A nanobody against a DUF2218 domain-containing protein from Roseicella

The starting design is a 124-residue nanobody that rests its CDR3 loop on the strands of its target, a DUF2218 domain-containing protein from Roseicella. All structures and binding outcomes here are computer predictions, not measurements.

Target sequence: MPAPQSQGAQDQGAPNQEASAEARVPTAMAGRYLTQLCKHFGHRVPTGIEDGRGWIAFQGGGCTLETDGDSLVMRIAAEDAASLARLEEVAASHLQRFAFRETLQIAWQPVG

Starting design: QVQLVESGGGSVQAGGSLRLSCAASGSTSSIKSMAWFRQAPGKGREGVAVISNGKTYVDAVKGRFTISQDNAKNTLYLQMNSLKPEDTAMYYCAASPLYLGRILLSNSEFVQYWGQGTQVTVSS

Predicted structure:
């Protein structure tokens, strides 16, 4: 069910505040990294994996993860640009740490 | 796993009203945002309205459509008034485990669960 947050507040993600980005990361290990990211963050925040698609419910935003051929596609949506930048760094730094056997090119592109 | 089933579609004349329902079942406590999307013949699927912390509508339906939910029944609604022929489309219920507003309407890639759709046809 949707959160019961009908507290009269408008969606804080108005077009000039809410922001999102995508990183398509070439790697043959996309599925493994997706699982590692979701399991790692699942100790601190809600996460899940269904039908090869993962999600992480960060504070101030969230991330979806999927594989597309030999790429890991990460998408982050956040309540504002500062939160987006923070979550991009959190996701990228953890992915780099898991990918100790390769050098990944992680580049975020604004979407939406 | 979450399953979404829409109902309430049908044919009406311009100016008429319809109320769509979307019943959610399964692990519904994980859902943080729900939305309606629509797809007109020959066009892409587009967002219509989202409910999460608040409600957000696309300009085309503001003042005519109202999104609401009944958590006790795990049901999402779309009340559609003053319907126009351009509202003709397959309407889809959508859900995300993330707290999303307008971003969800413009970025369907953040949708985790989709319903099968219910047809709305508005004749002149």

Numbering is sequential along each chain, and residues belong to the nanobody unless marked as the target's. CDR3 lies against target S20, W55, T64 and R75 to A77, and hydrogen bonds to target E18, E50 and R53. CDR1 and several framework residues meet the target's N-terminus. Each mutant is made from, and compared with, the best design so far, called the template.

T56 in CDR2 grazes target D11. Does T56V improve binding over the template?

Prediction: No, binding is on a par, and the template stays. V56 makes no lasting contact, while R102 gains packing on target N16. The threonine hydroxyl seems to contribute little.

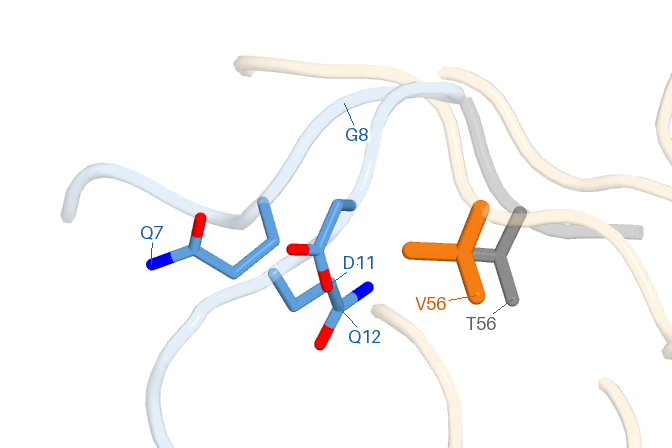
T56V, with the old side chain gray, the new one orange, and target Q7, G8, D11 and Q12 blue. Here and below, any dashes link polar atoms that lie close in one sampled model; the discussion ignores those that don't recur across predictions.

F110 in CDR3 nestles against target S20, T64, R75, I76 and A77. Does binding rise after F110I?

Prediction: No, it falls sharply. The mutant cannot be placed on the target with confidence. A smaller, branched side chain probably cannot cover the patch that the flat ring spans.

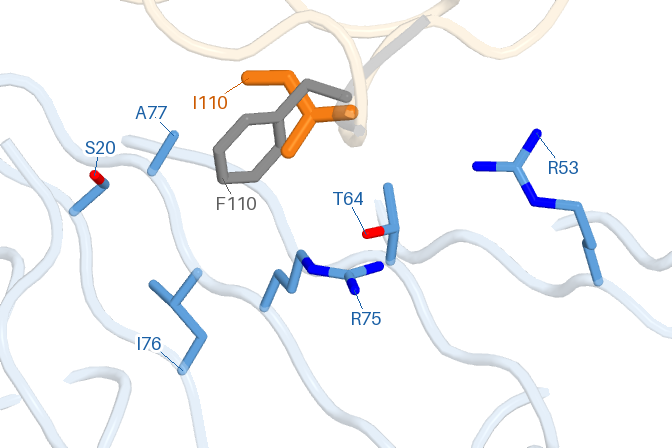
F110I beside target S20, R53, T64 and R75 to A77.

Y113 in CDR3 hydrogen bonds to target E50. Can Y113K be regarded as beneficial for engaging the target?

Prediction: No, it is detrimental. K113 forms a salt bridge with target E50, and the nanobody shifts. A flexible charge pair, costly to strip of water, may be a poor trade for the rigid tyrosine.

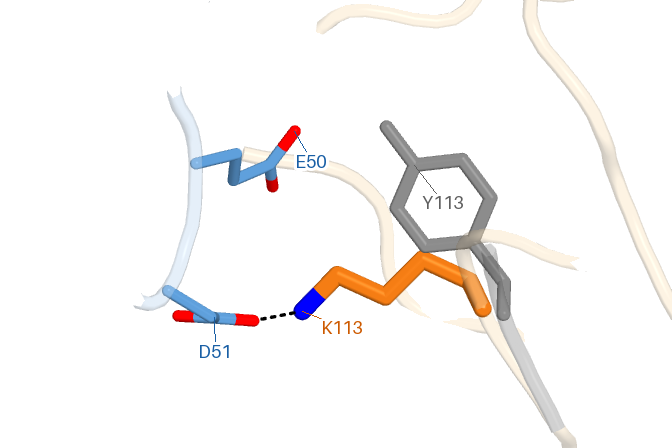
Y113K beside target E50 and D51.

N53 in CDR2 brushes target S6. Does the N53M mutant bind better than the template?

Prediction: No, binding declines steeply. M53 finds no steady partner and the pose moves. So faint an original contact does not explain so large a loss.

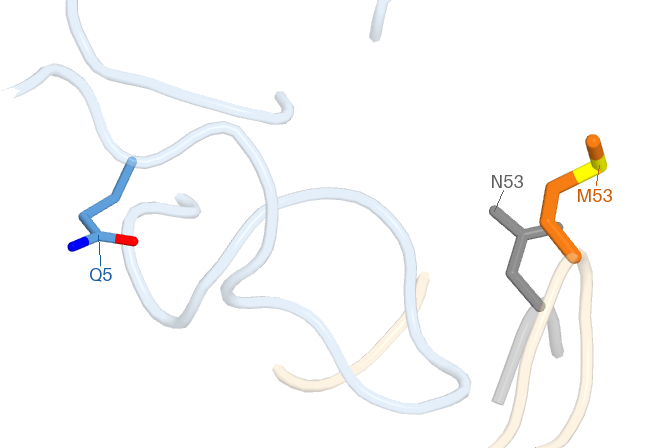
N53M beside target Q5.

P97 in CDR3 rests on target W55. Does binding rise after P97H?

Prediction: Yes, it rises, and P97H enters the template. H97 still lies against target W55, and L100 now meets target A77. Histidine's flat ring may suit the tryptophan, and may also let the loop settle differently.

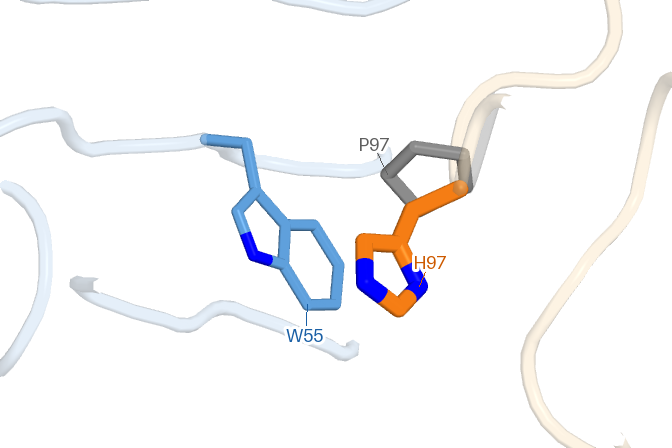
P97H beside target W55.

I103 in CDR3 lies against target E18, A19, S20 and A77, and its backbone hydrogen bonds to that glutamate. Is I103W beneficial for binding?

Prediction: No, it is highly detrimental. No reliable pose emerges, which suggests there is too little room here for an indole ring.

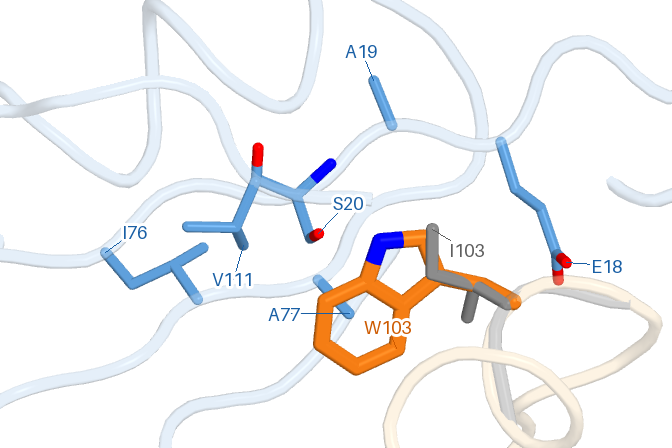
I103W laid onto the earlier design's pose, with target E18 to S20, I76, A77 and V111.

With H97 in the template, F110 still covers target S20, T64 and R75 to A77. Does F110I improve binding in this setting?

Prediction: No, binding declines. I110 reaches only target T64, and L100 parts from target A77. The ring appears to support neighbouring contacts as well as its own.

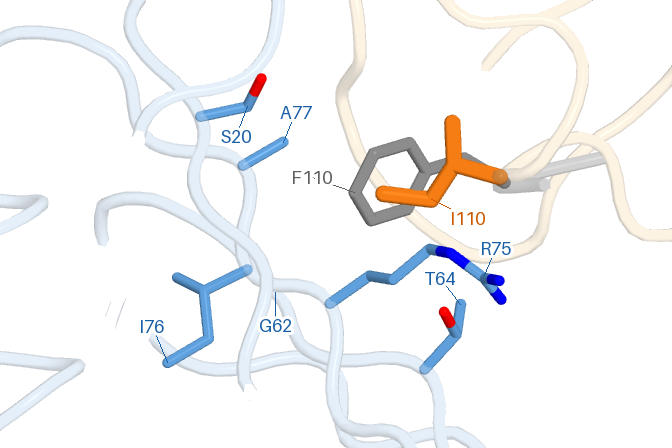
F110I beside target S20, G62, T64 and R75 to A77.

F110S puts a small polar side chain in place of the ring on that same patch. Does binding rise?

Prediction: No, it falls a long way. The nanobody adopts a different pose, with S110 only skimming target T64. Serine likely offers too little nonpolar surface to anchor the loop.

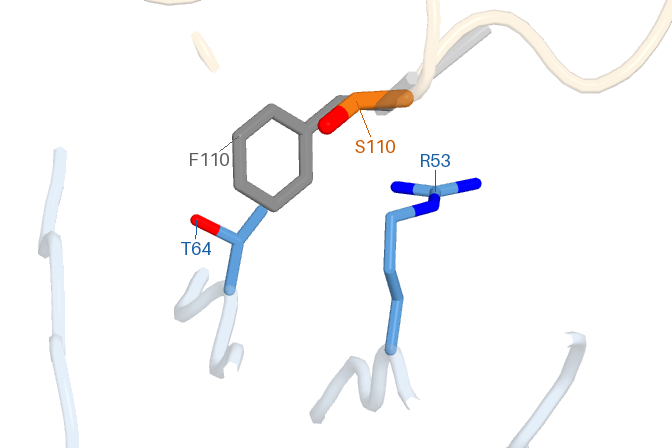
F110S, with the old binder laid onto the new pose, beside target R53 and T64.

F110L offers the same patch an aliphatic side chain. Can it be regarded as beneficial?

Prediction: No, it is strongly detrimental. L110 keeps only the contact with target A77, which L100 no longer reaches. Hydrophobicity without the ring's shape is apparently not enough.

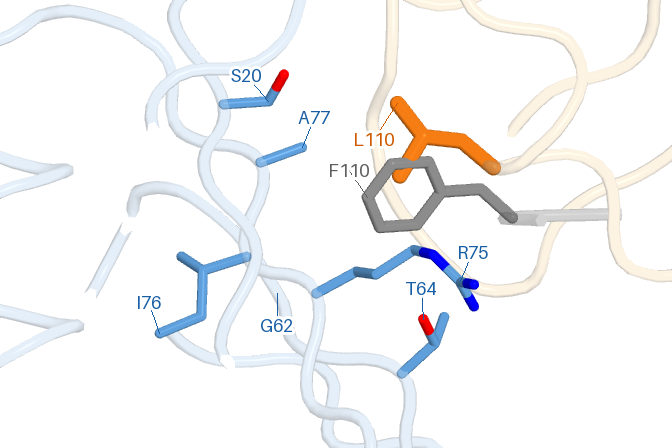
F110L beside target S20, G62, T64 and R75 to A77.

I103A trims the side chain that lies along target E18, A19, S20 and A77. Does this mutant improve on the template?

Prediction: Yes, binding improves, and I103A is carried forward with P97H. A103 retains only the packing and backbone hydrogen bond with target E18. The pose adjusts, N107 gains a hydrogen bond to target S20, and Q112 settles against target W55. Taken with the tryptophan result, this suggests that less bulk here lets the rest of CDR3 seat better.

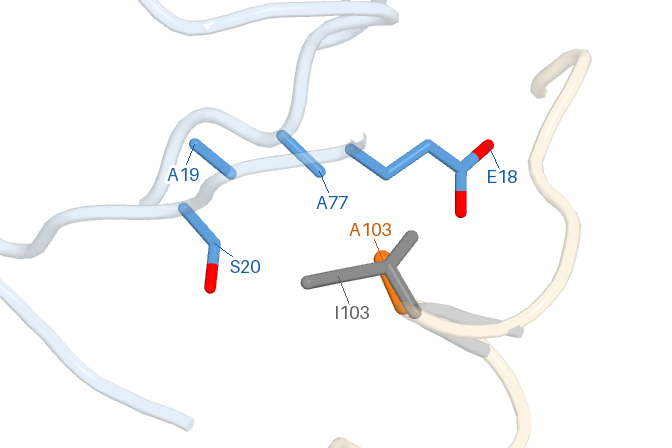
I103A beside target E18, A19, S20 and A77.

K55 in CDR2 lightly touches target D11. Does binding rise after K55H?

Prediction: No, it stays about flat, and the mutation is not kept. H55 has no stable contact. In a shifted pose, K32 meets target P46 and Y99 meets target P46 and A57, while G101, R102 and A103 lose their backbone hydrogen bonds to target E18. The gains and losses may cancel.

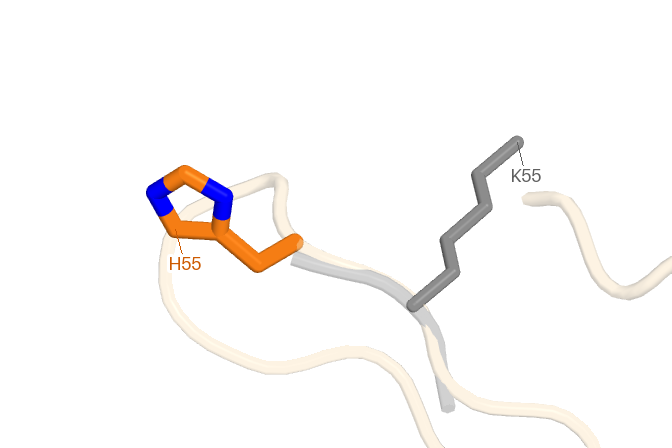
K55H, with the old binder laid onto the new pose and no target residue near enough to draw.

K55F swaps the same lysine near target D11 for a nonpolar ring. Is it beneficial?

Prediction: No, it is inconsequential, so the template stands. F55 holds no steady contact, and the pose shifts with the same gains and losses as for histidine. The lysine's charge seems dispensable.

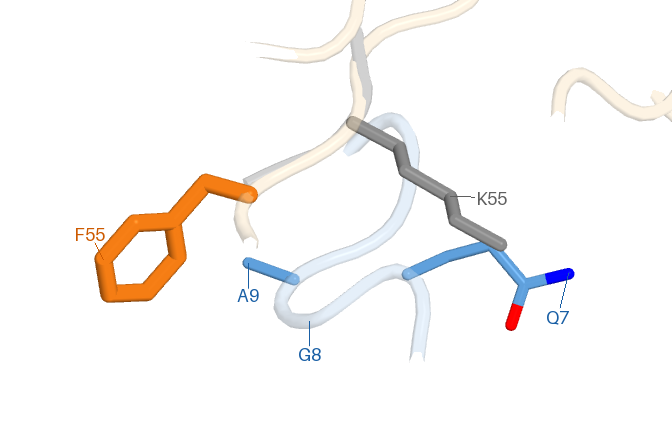
K55F, with the old binder laid onto the new pose, beside target Q7, G8 and A9.

F110Y adds a hydroxyl to the ring covering target S20, T64 and R75 to A77. Does binding improve over the template?

Prediction: No, it declines greatly. Y110 lies against target T64, R75 and A77 and hydrogen bonds to the backbone of target I76 and A77. However, the pose moves, and both the ring and N107 lose contact with target S20. Accommodating the hydroxyl probably costs more than its bonds return.

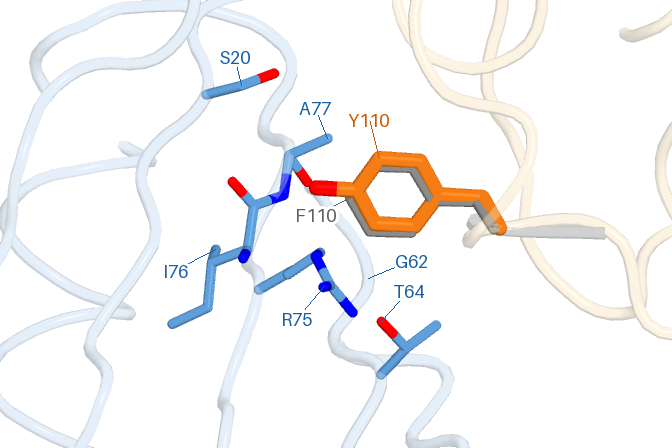
F110Y beside target S20, G62, T64 and R75 to A77.

K55S shortens the CDR2 side chain that brushes target D11. Does binding rise?

Prediction: No, it stays roughly level, and K55 remains. S55 has no lasting partner, though the pose shifts. Similar results for such different side chains suggest a peripheral position.

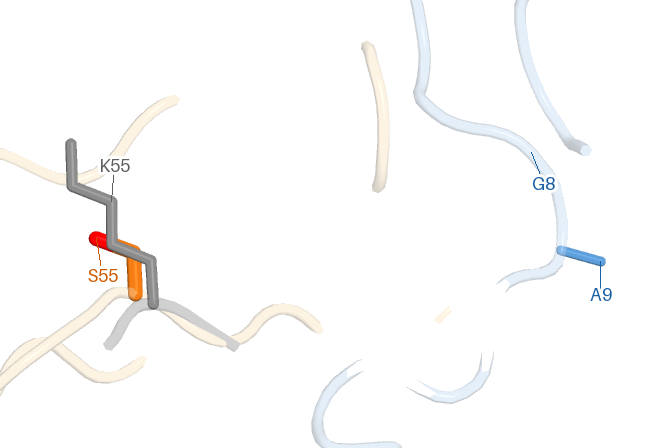
K55S beside target G8 and A9.

L100 in CDR3 leans on target A77. Can L100H be regarded as beneficial?

Prediction: No, it is very detrimental. H100 still meets target A77, but the nanobody shifts and N107 loses its hydrogen bond to target S20. A polar ring likely suits alanine's methyl group less well than leucine does.

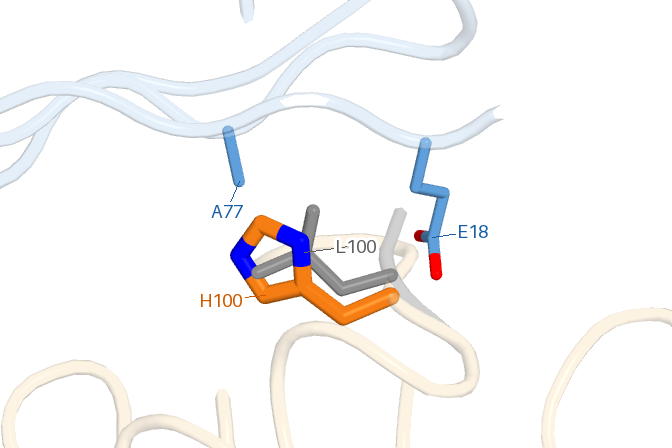
L100H beside target E18 and A77.

H97 sits against target W55. Does H97S improve binding over the template?

Prediction: No, binding declines sharply. The mutant has no dependable pose. Serine is probably too small to cover the tryptophan, so merely removing proline seems not to account for the earlier gain.

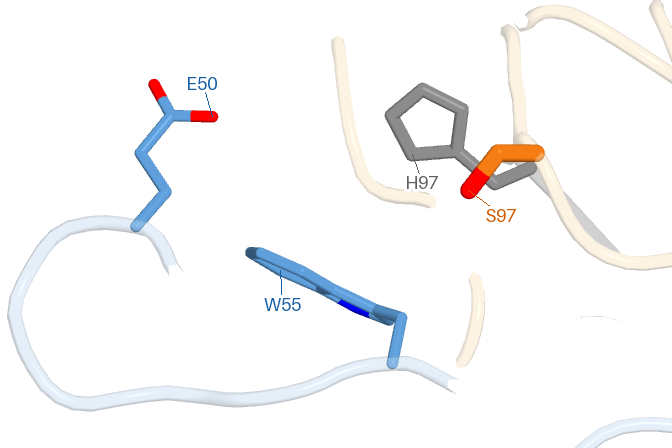
H97S beside target E50 and W55.

H97L replaces the ring on target W55 with a nonpolar side chain of similar size. Does binding rise?

Prediction: No, it falls steeply. L97 keeps the contact, but in a shifted pose. Since histidine outdoes proline, serine and leucine, its flat shape or ring polarity may be what matters.

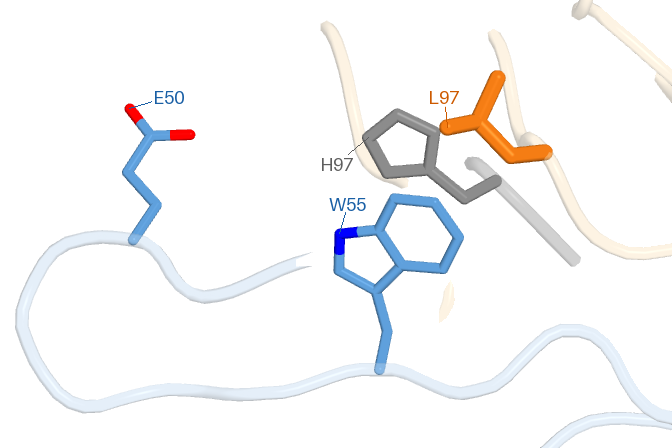
H97L beside target E50 and W55.

Y99 in CDR3 makes only glancing contact with target E18. Is Y99R beneficial for engaging the target?

Prediction: Yes, it is beneficial, and Y99R joins the template. R99 has no steady target partner, so the contacts leave this gain unexplained.

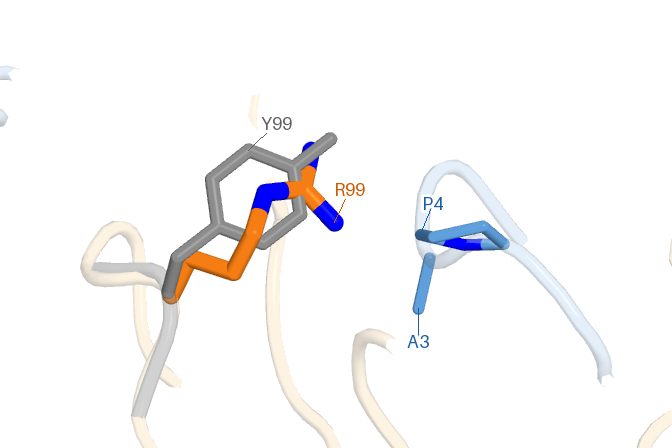
Y99R beside target A3 and P4.

G54 in CDR2 just reaches target S6. Does G54V improve binding over the template?

Prediction: No, binding is on a par, and G54 stays. V54 makes no persistent contact, which suggests room for a side chain but little for it to grip.

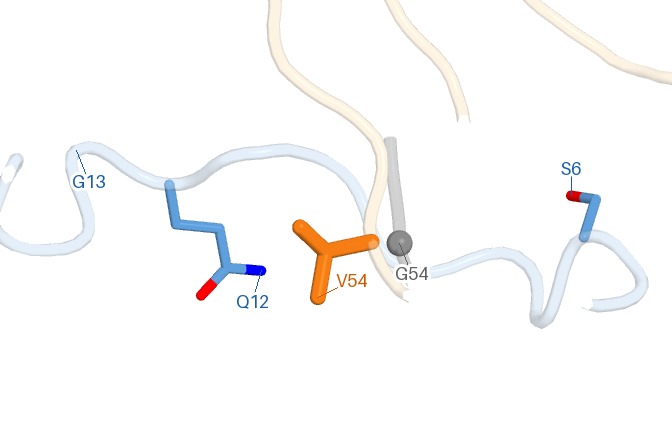
G54V beside target S6, Q12 and G13.

The best design carries P97H, Y99R and I103A. It is predicted to bind far better than the starting design, and its interface is modelled with confidence.

Final design: QVQLVESGGGSVQAGGSLRLSCAASGSTSSIKSMAWFRQAPGKGREGVAVISNGKTYVDAVKGRFTISQDNAKNTLYLQMNSLKPEDTAMYYCAASHLRLGRALLSNSEFVQYWGQGTQVTVSS

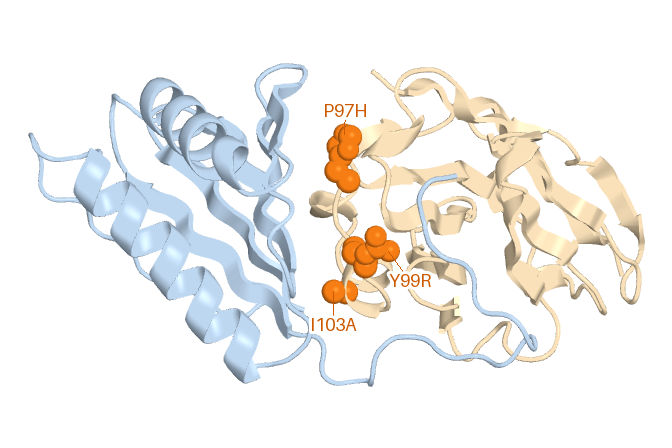
The whole final complex, with the target pale blue, the nanobody pale orange, and the side chains changed by P97H, Y99R and I103A as orange spheres.

For this target, the predictions favor an interface carried by CDR3. They call for phenylalanine at 110 over target S20, T64 and R75 to A77, histidine at 97 against target W55, and leucine over histidine at 100 against target A77. They prefer a small alanine at 103 and, for unclear reasons, arginine over tyrosine at 99. Around these positions, the backbone from 101 to 103 hydrogen bonds to target E18, N107 to target S20 and Y113 to target E50, while L98, E109 and Q112 add packing.

The predictions argue against a smaller or hydroxyl-bearing residue at 110, a bulky ring at 103, serine or leucine at 97, and lysine at 113. In CDR2, the mutations tried at 54, 55 and 56 make little difference, but N53, whose backbone hydrogen bonds to target S6 in the final model, is strongly favored over methionine. A new hydrogen bond or salt bridge does not by itself improve predicted binding, so each is best judged by how the rest of the loop sits.